The target was UPF0346 protein FD40_GL000604 from Bacilli.

Target sequence: MRQSFYQYLMTLRNPDSHTMIAEFANNAFNDQYFPKQMQDYEELSNYLELNGSYLPNMDVFDEAYRMYLDKMN

Starting nanobody, numbered sequentially along the chain: EVQLAESGGGLVEPGGSLRLSCAASGRFFSIPAMGWGRQAPGKQRELVATISSRGRINYVDSVKGRFTISRDNAKNTVYLQMNSLKPEDTAVYYCNAIYRVSEGTNALSWGQGTQVTVSS

Here is the predicted structure of the unmutated complex.
């Protein structure tokens, strides 16, 4: 079974870290509408552009998603 | 199975300019998202600039105002215009692409890298 992007992102949670990636992970954990099974880059990007007010900018998502794909390779 | 070919690296003096190019070839279902990363000696690779399939552009703060990413969708080619280069920009620059391989599934390719050296 392939790890989902959401599952990967949850491994990056760190309550003692103030990095933008860790903060994204923490906020996504609290986002009850996060589409936890969605895998597609453009679909996730669209969700976060519309619903991700907790992101300072979309480059945080772009970095996290590339880290996810690097791990999957 | 996407292949990425970078070019345009080299040696330049501080304050100089370089233009990197990256051509993507292989099978695409749709326009890929593309970008540039860099890795300086002894450091982890970091993203520098990205451009999404829909044209959304993002830069890391350290290069804002100096670097410009652009693309030619007909050629599946992404460019990085680097101006006002500083010694801390010295790194191997890698092109990357996120592309669809099937419904709901993406893959990531990185290029071989092109050396940029900023030194007097």
């Amino acid at each position: 079974m392939r790890q989902s992007f959401y599952q990967y992102l949850m491994t990056l949670r760190n309550p003692d870290s103030h990095t933008m990636i860790a903060e994204f992970a923490n906020n996504a954990f609290n986002d009850q509408y996060f589409p936890k099974q969605m895998q597609d880059y453009e679909e996730l990007s669209n969700y976060l552009e519309l619903n991700g007010s907790y992101l300072p900018n979309m480059d945080v998502f772009d970095e996290a998603y590339r880290m996810y794909l690097d791990k999957m390779n | 199975e996407v292949q990425l070919a970078e070019s345009g690296g080299g040696l330049v003096e501080p304050g100089g300019s370089l233009r990197l190019s990256c051509a993507a070839s292989g099978r695409f279902f749709s326009i890929p998202a593309m970008g540039w990363g860099r890795q300086a000696p002894g450091k982890q690779r970091e993203l520098v600039a990205t451009i999404s399939s829909r044209g959304r552009i993002n830069y890391v703060d350290s290069v804002k105002g100096r670097f410009t990413i652009s693309r030619d969708n007909a050629k599946n080619t992404v460019y990085l215009q680097m101006n006002s280069l500083k010694p801390e920009d010295t790194a191997v620059y890698y092109c990357n692409a996120i592309y669809r391989v099937s419904e709901g599934t993406n893959a990531l390719s990185w290029g071989q890298g092109t050396q940029v050296t900023v030194s007097s």

All structures were predicted, and each edit's effect on binding was computed from them rather than measured.

## Step 1

With S52T in CDR2 and T105R in CDR3, the nanobody outperformed the starting design in silico. Ser52 had only grazed target Tyr41, whereas threonine, with its extra methyl group, packed against it. Thr105 had scarcely reached target Arg2, and Arg105 brought a like charge near that residue, which would not normally help. Elsewhere, binder Pro32 gained packing on target Glu42, and binder Thr50 lost its hydrogen bond to target Asp62. Better packing was a plausible source of the gain, but neither edit was tested alone. Both were carried forward into the current lead.

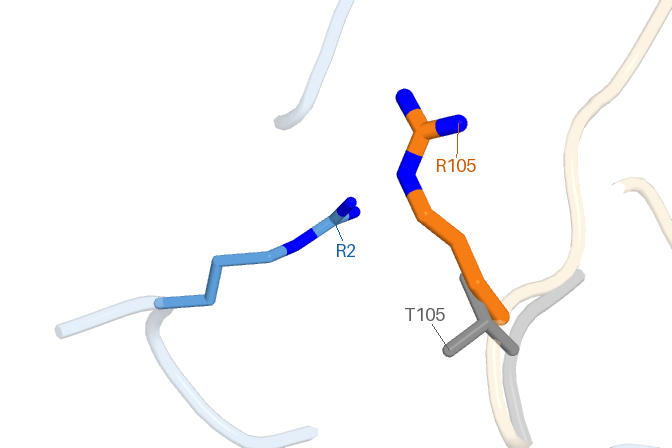
Close-up of T105R near target Arg2, with the old side chain in gray, the new one in orange and target residues in blue. Only one of the repeated predictions is pictured each time, with dashes for its possible hydrogen bonds; the text goes by what most predictions agree on, which may be fewer bonds.

## Step 2

A33L, in CDR1, was predicted to stabilize the complex. Alanine had packed only on target Tyr41, while leucine also reached target Asp62, suggesting that the longer hydrophobic side chain filled available space. Binder Asn106 gained packing on target Tyr65, although binder Leu47 and Thr50 stopped packing on target Asp62, and Leu47 also left target Arg66. Leu33 joined the current lead.

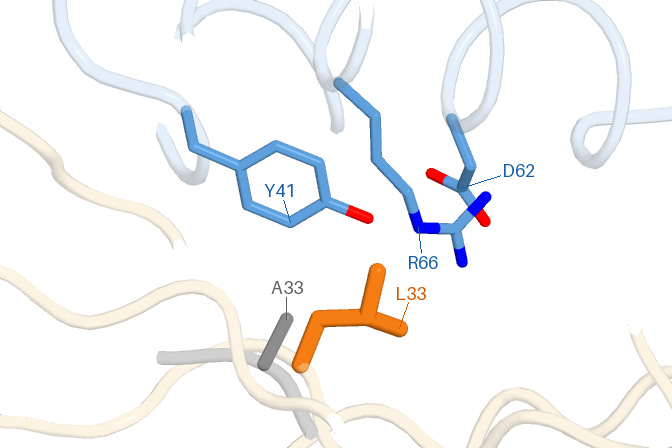
Close-up of A33L with target Tyr41, Asp62 and Arg66.

## Step 3

Combining L33T with T50Y in CDR2 gave a variant that underperformed the current lead by a wide margin in silico. Leu33 had packed on target Tyr41 and Asp62, and Thr50 had only brushed target Asp59, Asp62 and Arg66. The variant could not be placed reliably on the target, so its contacts were unknown. Lost leucine packing or crowding by the tyrosine could have been responsible. Neither edit was kept.

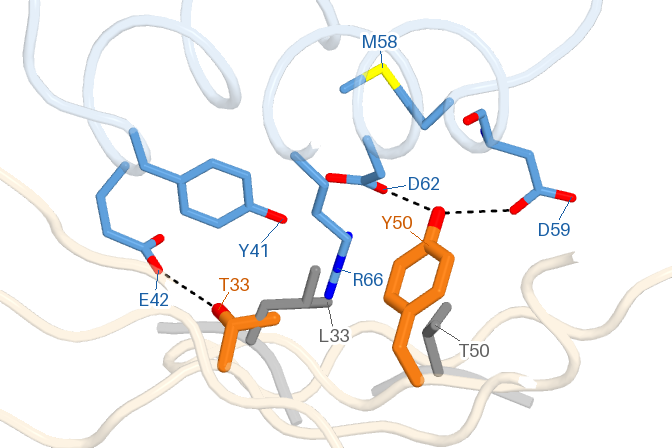
Close-up of T50Y and L33T with target Tyr41, Glu42, Met58, Asp59, Asp62 and Arg66.

## Step 4

P32R, in CDR1, was predicted to destabilize the complex severely. Proline had packed on target Tyr41 and Glu42, and the arginine variant yielded no trustworthy binding geometry. Although acidic target residues lay nearby, a long, flexible cation was apparently a poor substitute for a compact ring that also restrains the backbone. Pro32 was retained.

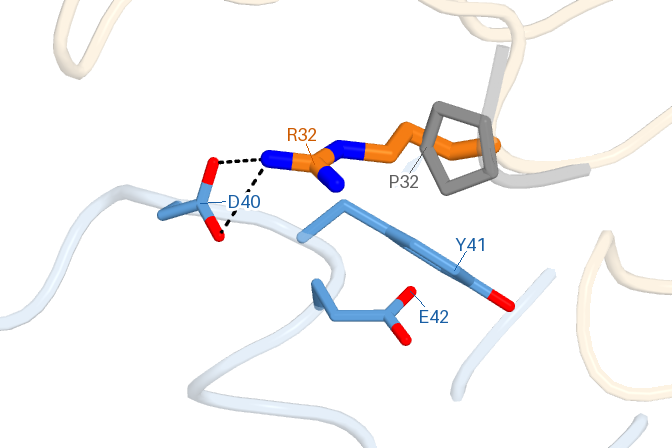
Close-up of P32R with target Asp40, Tyr41 and Glu42.

## Step 5

The CDR2 edit S53H left predicted binding essentially unchanged. Serine had made only marginal contact with target Glu42, whereas histidine both packed on it and formed a hydrogen bond to it. Binder Asn58 also gained a hydrogen bond to target Asp59. These additions brought no net benefit, perhaps because polar groups give up bonds to water when they pair. The edit was not adopted.

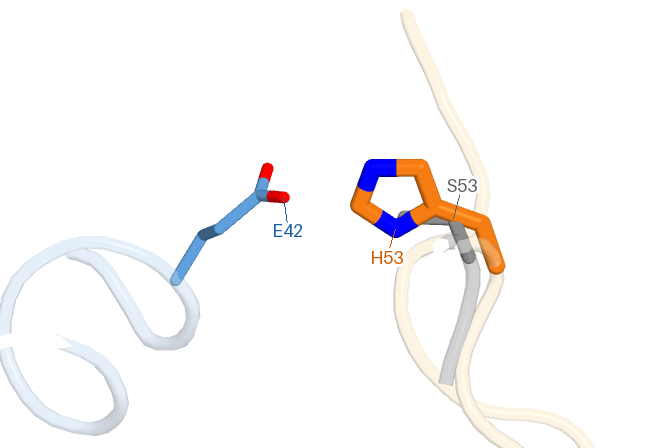
Close-up of S53H with target Glu42.

## Step 6

After N106S in CDR3, the nanobody was predicted to bind far more weakly. Asparagine had formed hydrogen bonds to the backbone of target Tyr41 and to target Tyr65, while packing on both tyrosines and on target Leu69. Serine kept only the packing on Tyr65. Its short hydroxyl side chain evidently could not bridge the partners that the amide had linked, and Asn106 stayed.

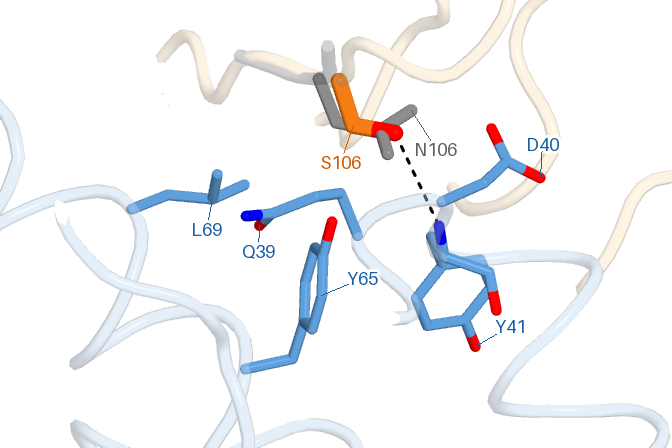
Close-up of N106S with target Gln39, Asp40, Tyr41, Tyr65 and Leu69.

## Step 7

P32L underperformed the current lead in silico. Leucine preserved proline's packing on target Tyr41 but not on target Glu42, which instead formed a salt bridge with binder Arg100. The new ion pair did not compensate. Together with the arginine result, this suggested that proline's shape or rigidity mattered beyond simple hydrophobicity. The edit was discarded.

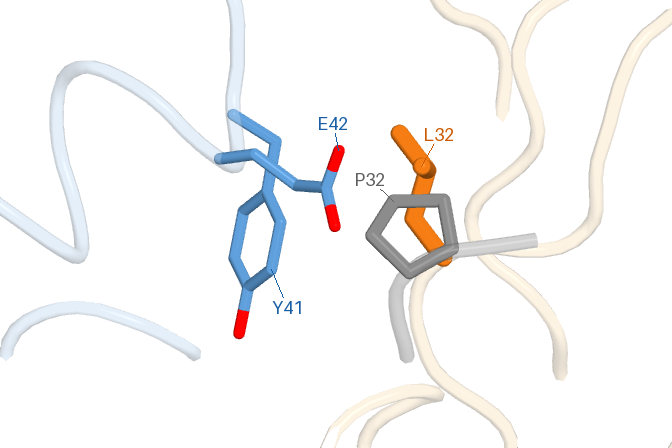
Close-up of P32L with target Tyr41 and Glu42.

## Step 8

The nanobody carrying N58S in CDR2 was predicted to bind more tightly. Asparagine had packed against target Asp59, whereas serine formed a hydrogen bond to it, a pairing well suited to a hydroxyl and a carboxylate. Binder framework residue Leu47 also recovered its packing on target Arg66. Either change could have contributed, and Ser58 became part of the current lead.

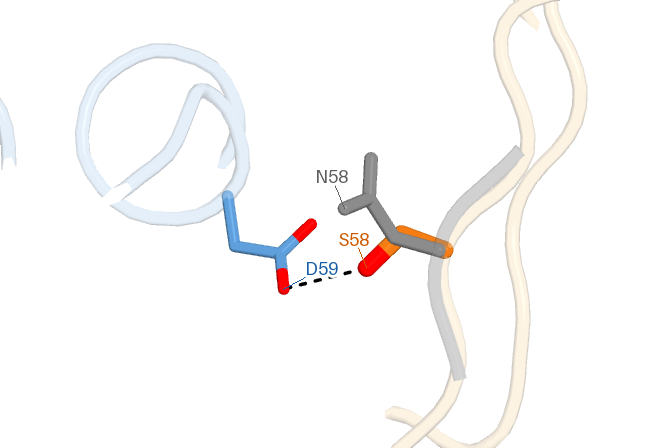
Close-up of N58S with target Asp59.

## Step 9

S58T was predicted to destabilize the complex. Threonine kept the hydrogen bond to target Asp59 and added packing on it, but binder Leu47 lost contact with target Arg66. The hydrogen bond alone therefore did not account for serine's advantage; the branched side chain may have shifted how the neighboring framework met the target. Ser58 was retained.

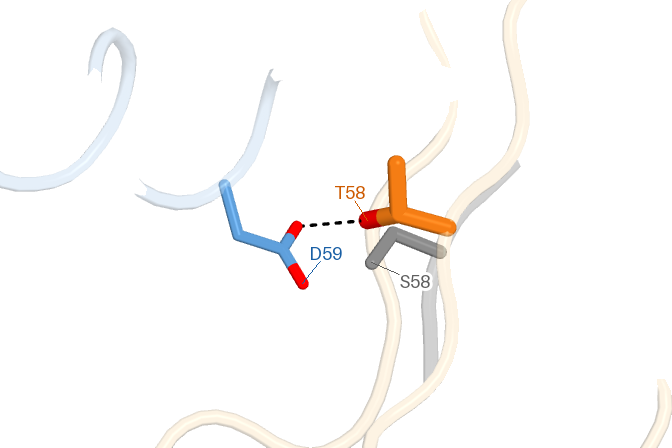
Close-up of S58T with target Asp59.

## Step 10

Together, S58N and N106F greatly underperformed the current lead in silico. Restoring Asn58 exchanged the hydrogen bond to target Asp59 for packing. Phe106 packed on target Asp40, Tyr41 and Leu69, but lost contact with target Tyr65 and could make neither of asparagine's hydrogen bonds. Binder Arg100 gained a salt bridge to target Glu42. Step 8 had already shown Asn58 to be less favorable than serine, so the loss could not be assigned wholly to phenylalanine. Both edits were dropped.

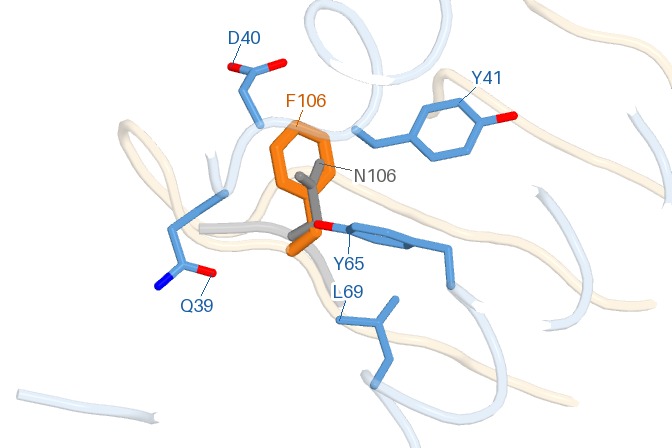
Close-up of N106F with target Gln39, Asp40, Tyr41, Tyr65 and Leu69.

## Step 11

Y59F, in CDR2, made no appreciable difference in silico. Neither the binder's tyrosine nor the phenylalanine replacing it touched the target consistently, so removing the hydroxyl cost no interface contact. The current lead kept Tyr59.

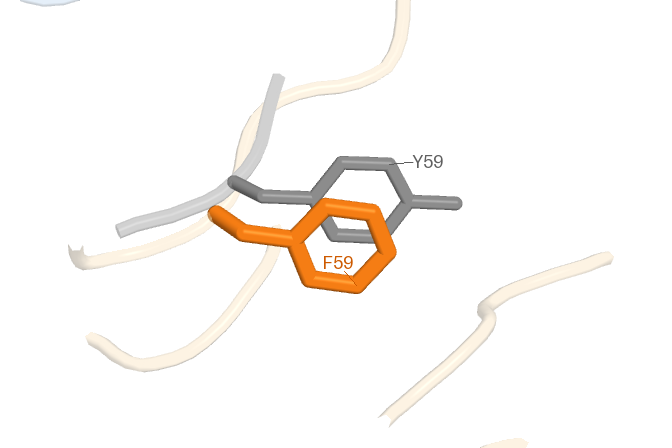
Close-up of Y59F, with no target residue near enough to be drawn.

## Step 12

Much weaker binding was predicted for N106T. Threonine packed only on target Leu69, giving up asparagine's hydrogen bonds and packing with target Tyr41 and Tyr65. As with serine, a short hydroxyl side chain seemed unable to replace the reach and bonding pattern of the amide. The edit was rejected.

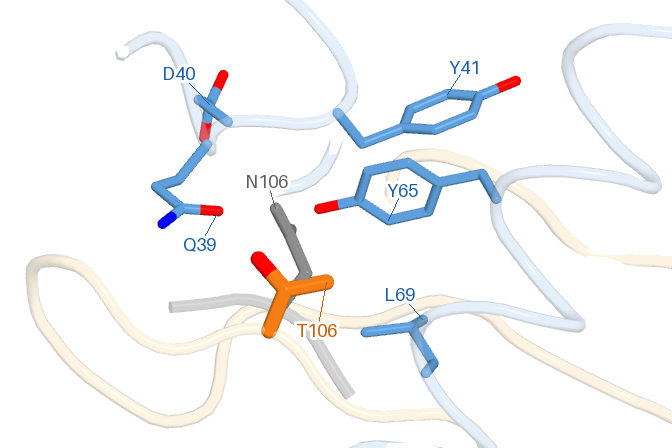
Close-up of N106T with target Gln39, Asp40, Tyr41, Tyr65 and Leu69.

## Step 13

The pair S58N and R105A was predicted to destabilize the complex. Asn58 again packed on target Asp59 without serine's hydrogen bond, and binder Leu47 lost its packing on target Arg66. Ala105 removed the like charge near target Arg2 and made no lasting contact of its own. Undoing step 8 could have explained the decline by itself, leaving the value of Arg105 unresolved. Neither edit was carried forward.

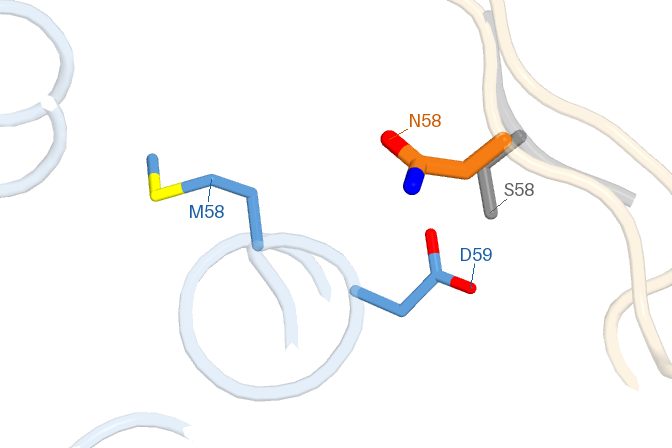
Close-up of S58N with target Met58 and Asp59.

## Step 14

With R56K in CDR2 and N106E in CDR3, the nanobody was predicted to bind much more weakly. Arg56 had formed salt bridges with target Glu49 and Asp62, donated a hydrogen bond to target Tyr41 and packed on target Met58, while Asn106 had linked target Tyr41 and Tyr65. No dependable complex was obtained for the variant. Lysine lacks arginine's broad guanidinium group, and charged glutamate cannot donate hydrogen bonds as an amide does, so either edit could have been harmful. Both were discarded.

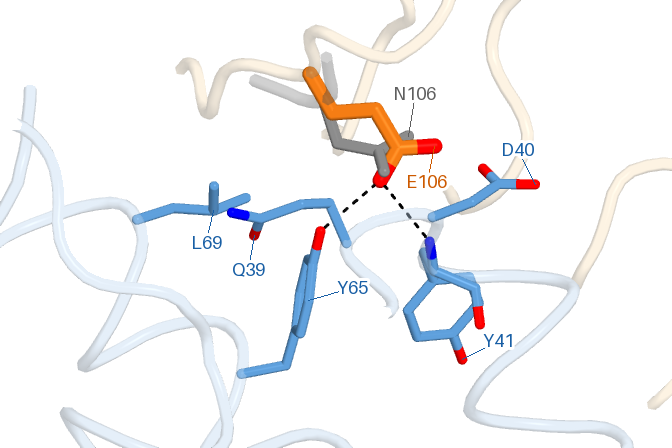
Close-up of N106E with target Gln39, Asp40, Tyr41, Tyr65 and Leu69.

## Step 15

Y59L performed on a par with the current lead in silico. Like tyrosine, leucine made no persistent contact with the target, which probably explained why even the aromatic ring was dispensable for predicted binding. The edit was not adopted.

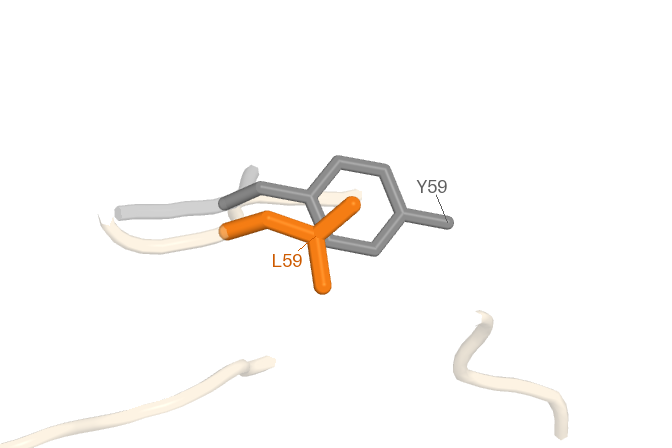
Close-up of Y59L, with no target residue within drawing range.

## Step 16

Predicted stability was about the same after S58Y. Tyrosine gave up serine's hydrogen bond to target Asp59 and instead packed on target Asn57 and Asp59, perhaps an even trade. This binder position thus required neither a small side chain nor that bond. Unlike asparagine and threonine, tyrosine did not cost the packing of binder Leu47 on target Arg66, which may have mattered more. Ser58 remained in the current lead.

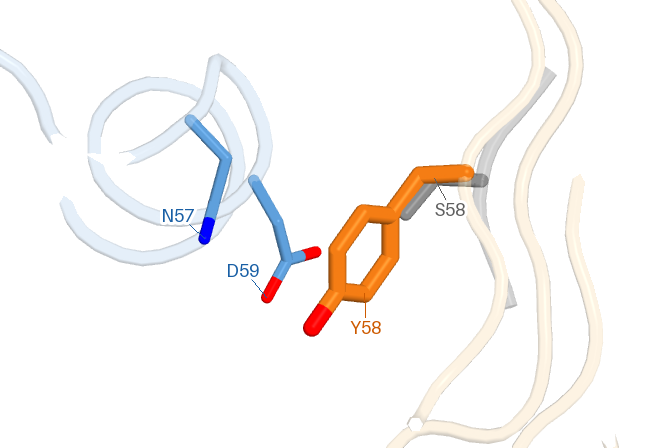
Close-up of S58Y with target Asn57 and Asp59.

## Step 17

N106H was predicted to destabilize the complex substantially. Histidine preserved the hydrogen bond to the backbone of target Tyr41 and packed on target Asp40, Tyr41 and Leu69. However, it lost both the hydrogen bond and the packing with target Tyr65, and binder Arg100 lost its salt bridge to target Asp40. Keeping only the backbone bond was apparently insufficient, and Asn106 was retained.

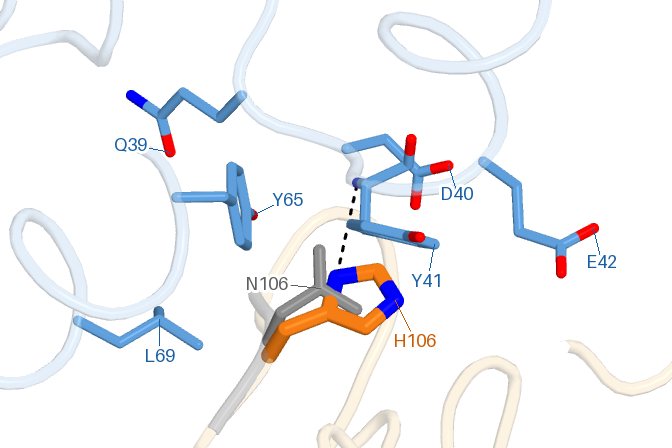
Close-up of N106H with target Gln39, Asp40, Tyr41, Glu42, Tyr65 and Leu69.

## Final design and target preferences

The best design overall was the one reached in step 8, carrying A33L, S52T, N58S and T105R. It far outperformed the starting nanobody in silico, although its interface was predicted with only moderate confidence.

Final sequence: EVQLAESGGGLVEPGGSLRLSCAASGRFFSIPLMGWGRQAPGKQRELVATITSRGRISYVDSVKGRFTISRDNAKNTVYLQMNSLKPEDTAVYYCNAIYRVSEGRNALSWGQGTQVTVSS

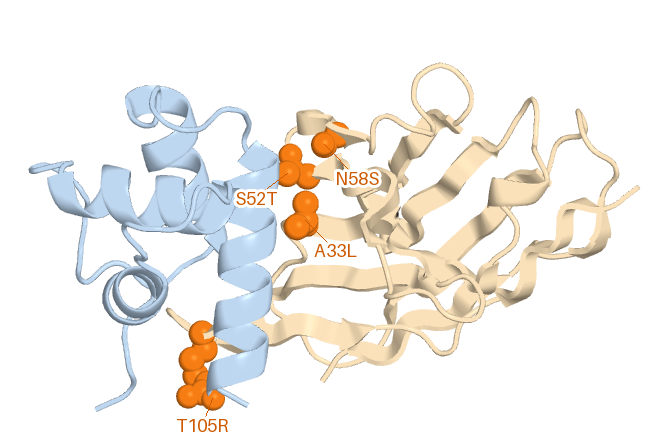
The whole final complex, with the target in pale blue, the binder in pale orange and side chains that differ from the start as orange spheres.

The predictions favored nonpolar packing on a largely helical target surface, combined with well-placed polar groups. Binder Pro32, Leu33 and Ile98 packed on target Tyr41, with Ile98 extending to Tyr65 and Leu69, and binder Leu108 covered target Arg66 and Leu69. Basic side chains matched the surrounding acids: binder Arg54 paired with target Glu42, Arg56 with Glu49 and Asp62, and Arg100 with Asp40. Ile98, Leu108 and these arginines were never edited individually, so their importance was inferred from contacts.

The clearest predicted preference was for asparagine at binder position 106, whose amide bridged the target's Tyr41 backbone and Tyr65. The predictions also favored proline at binder position 32 and leucine over alanine at 33. At binder position 58, serine and tyrosine both served, and both were compatible with Leu47 packing on target Arg66. Binder position 59 tolerated the replacements tried, histidine at 53 offered no gain, and the role of Arg105 remained uncertain. The changes to avoid, according to the predictions, were replacing Asn106, putting arginine or leucine in place of Pro32, using asparagine or threonine at 58, and combining L33T with T50Y.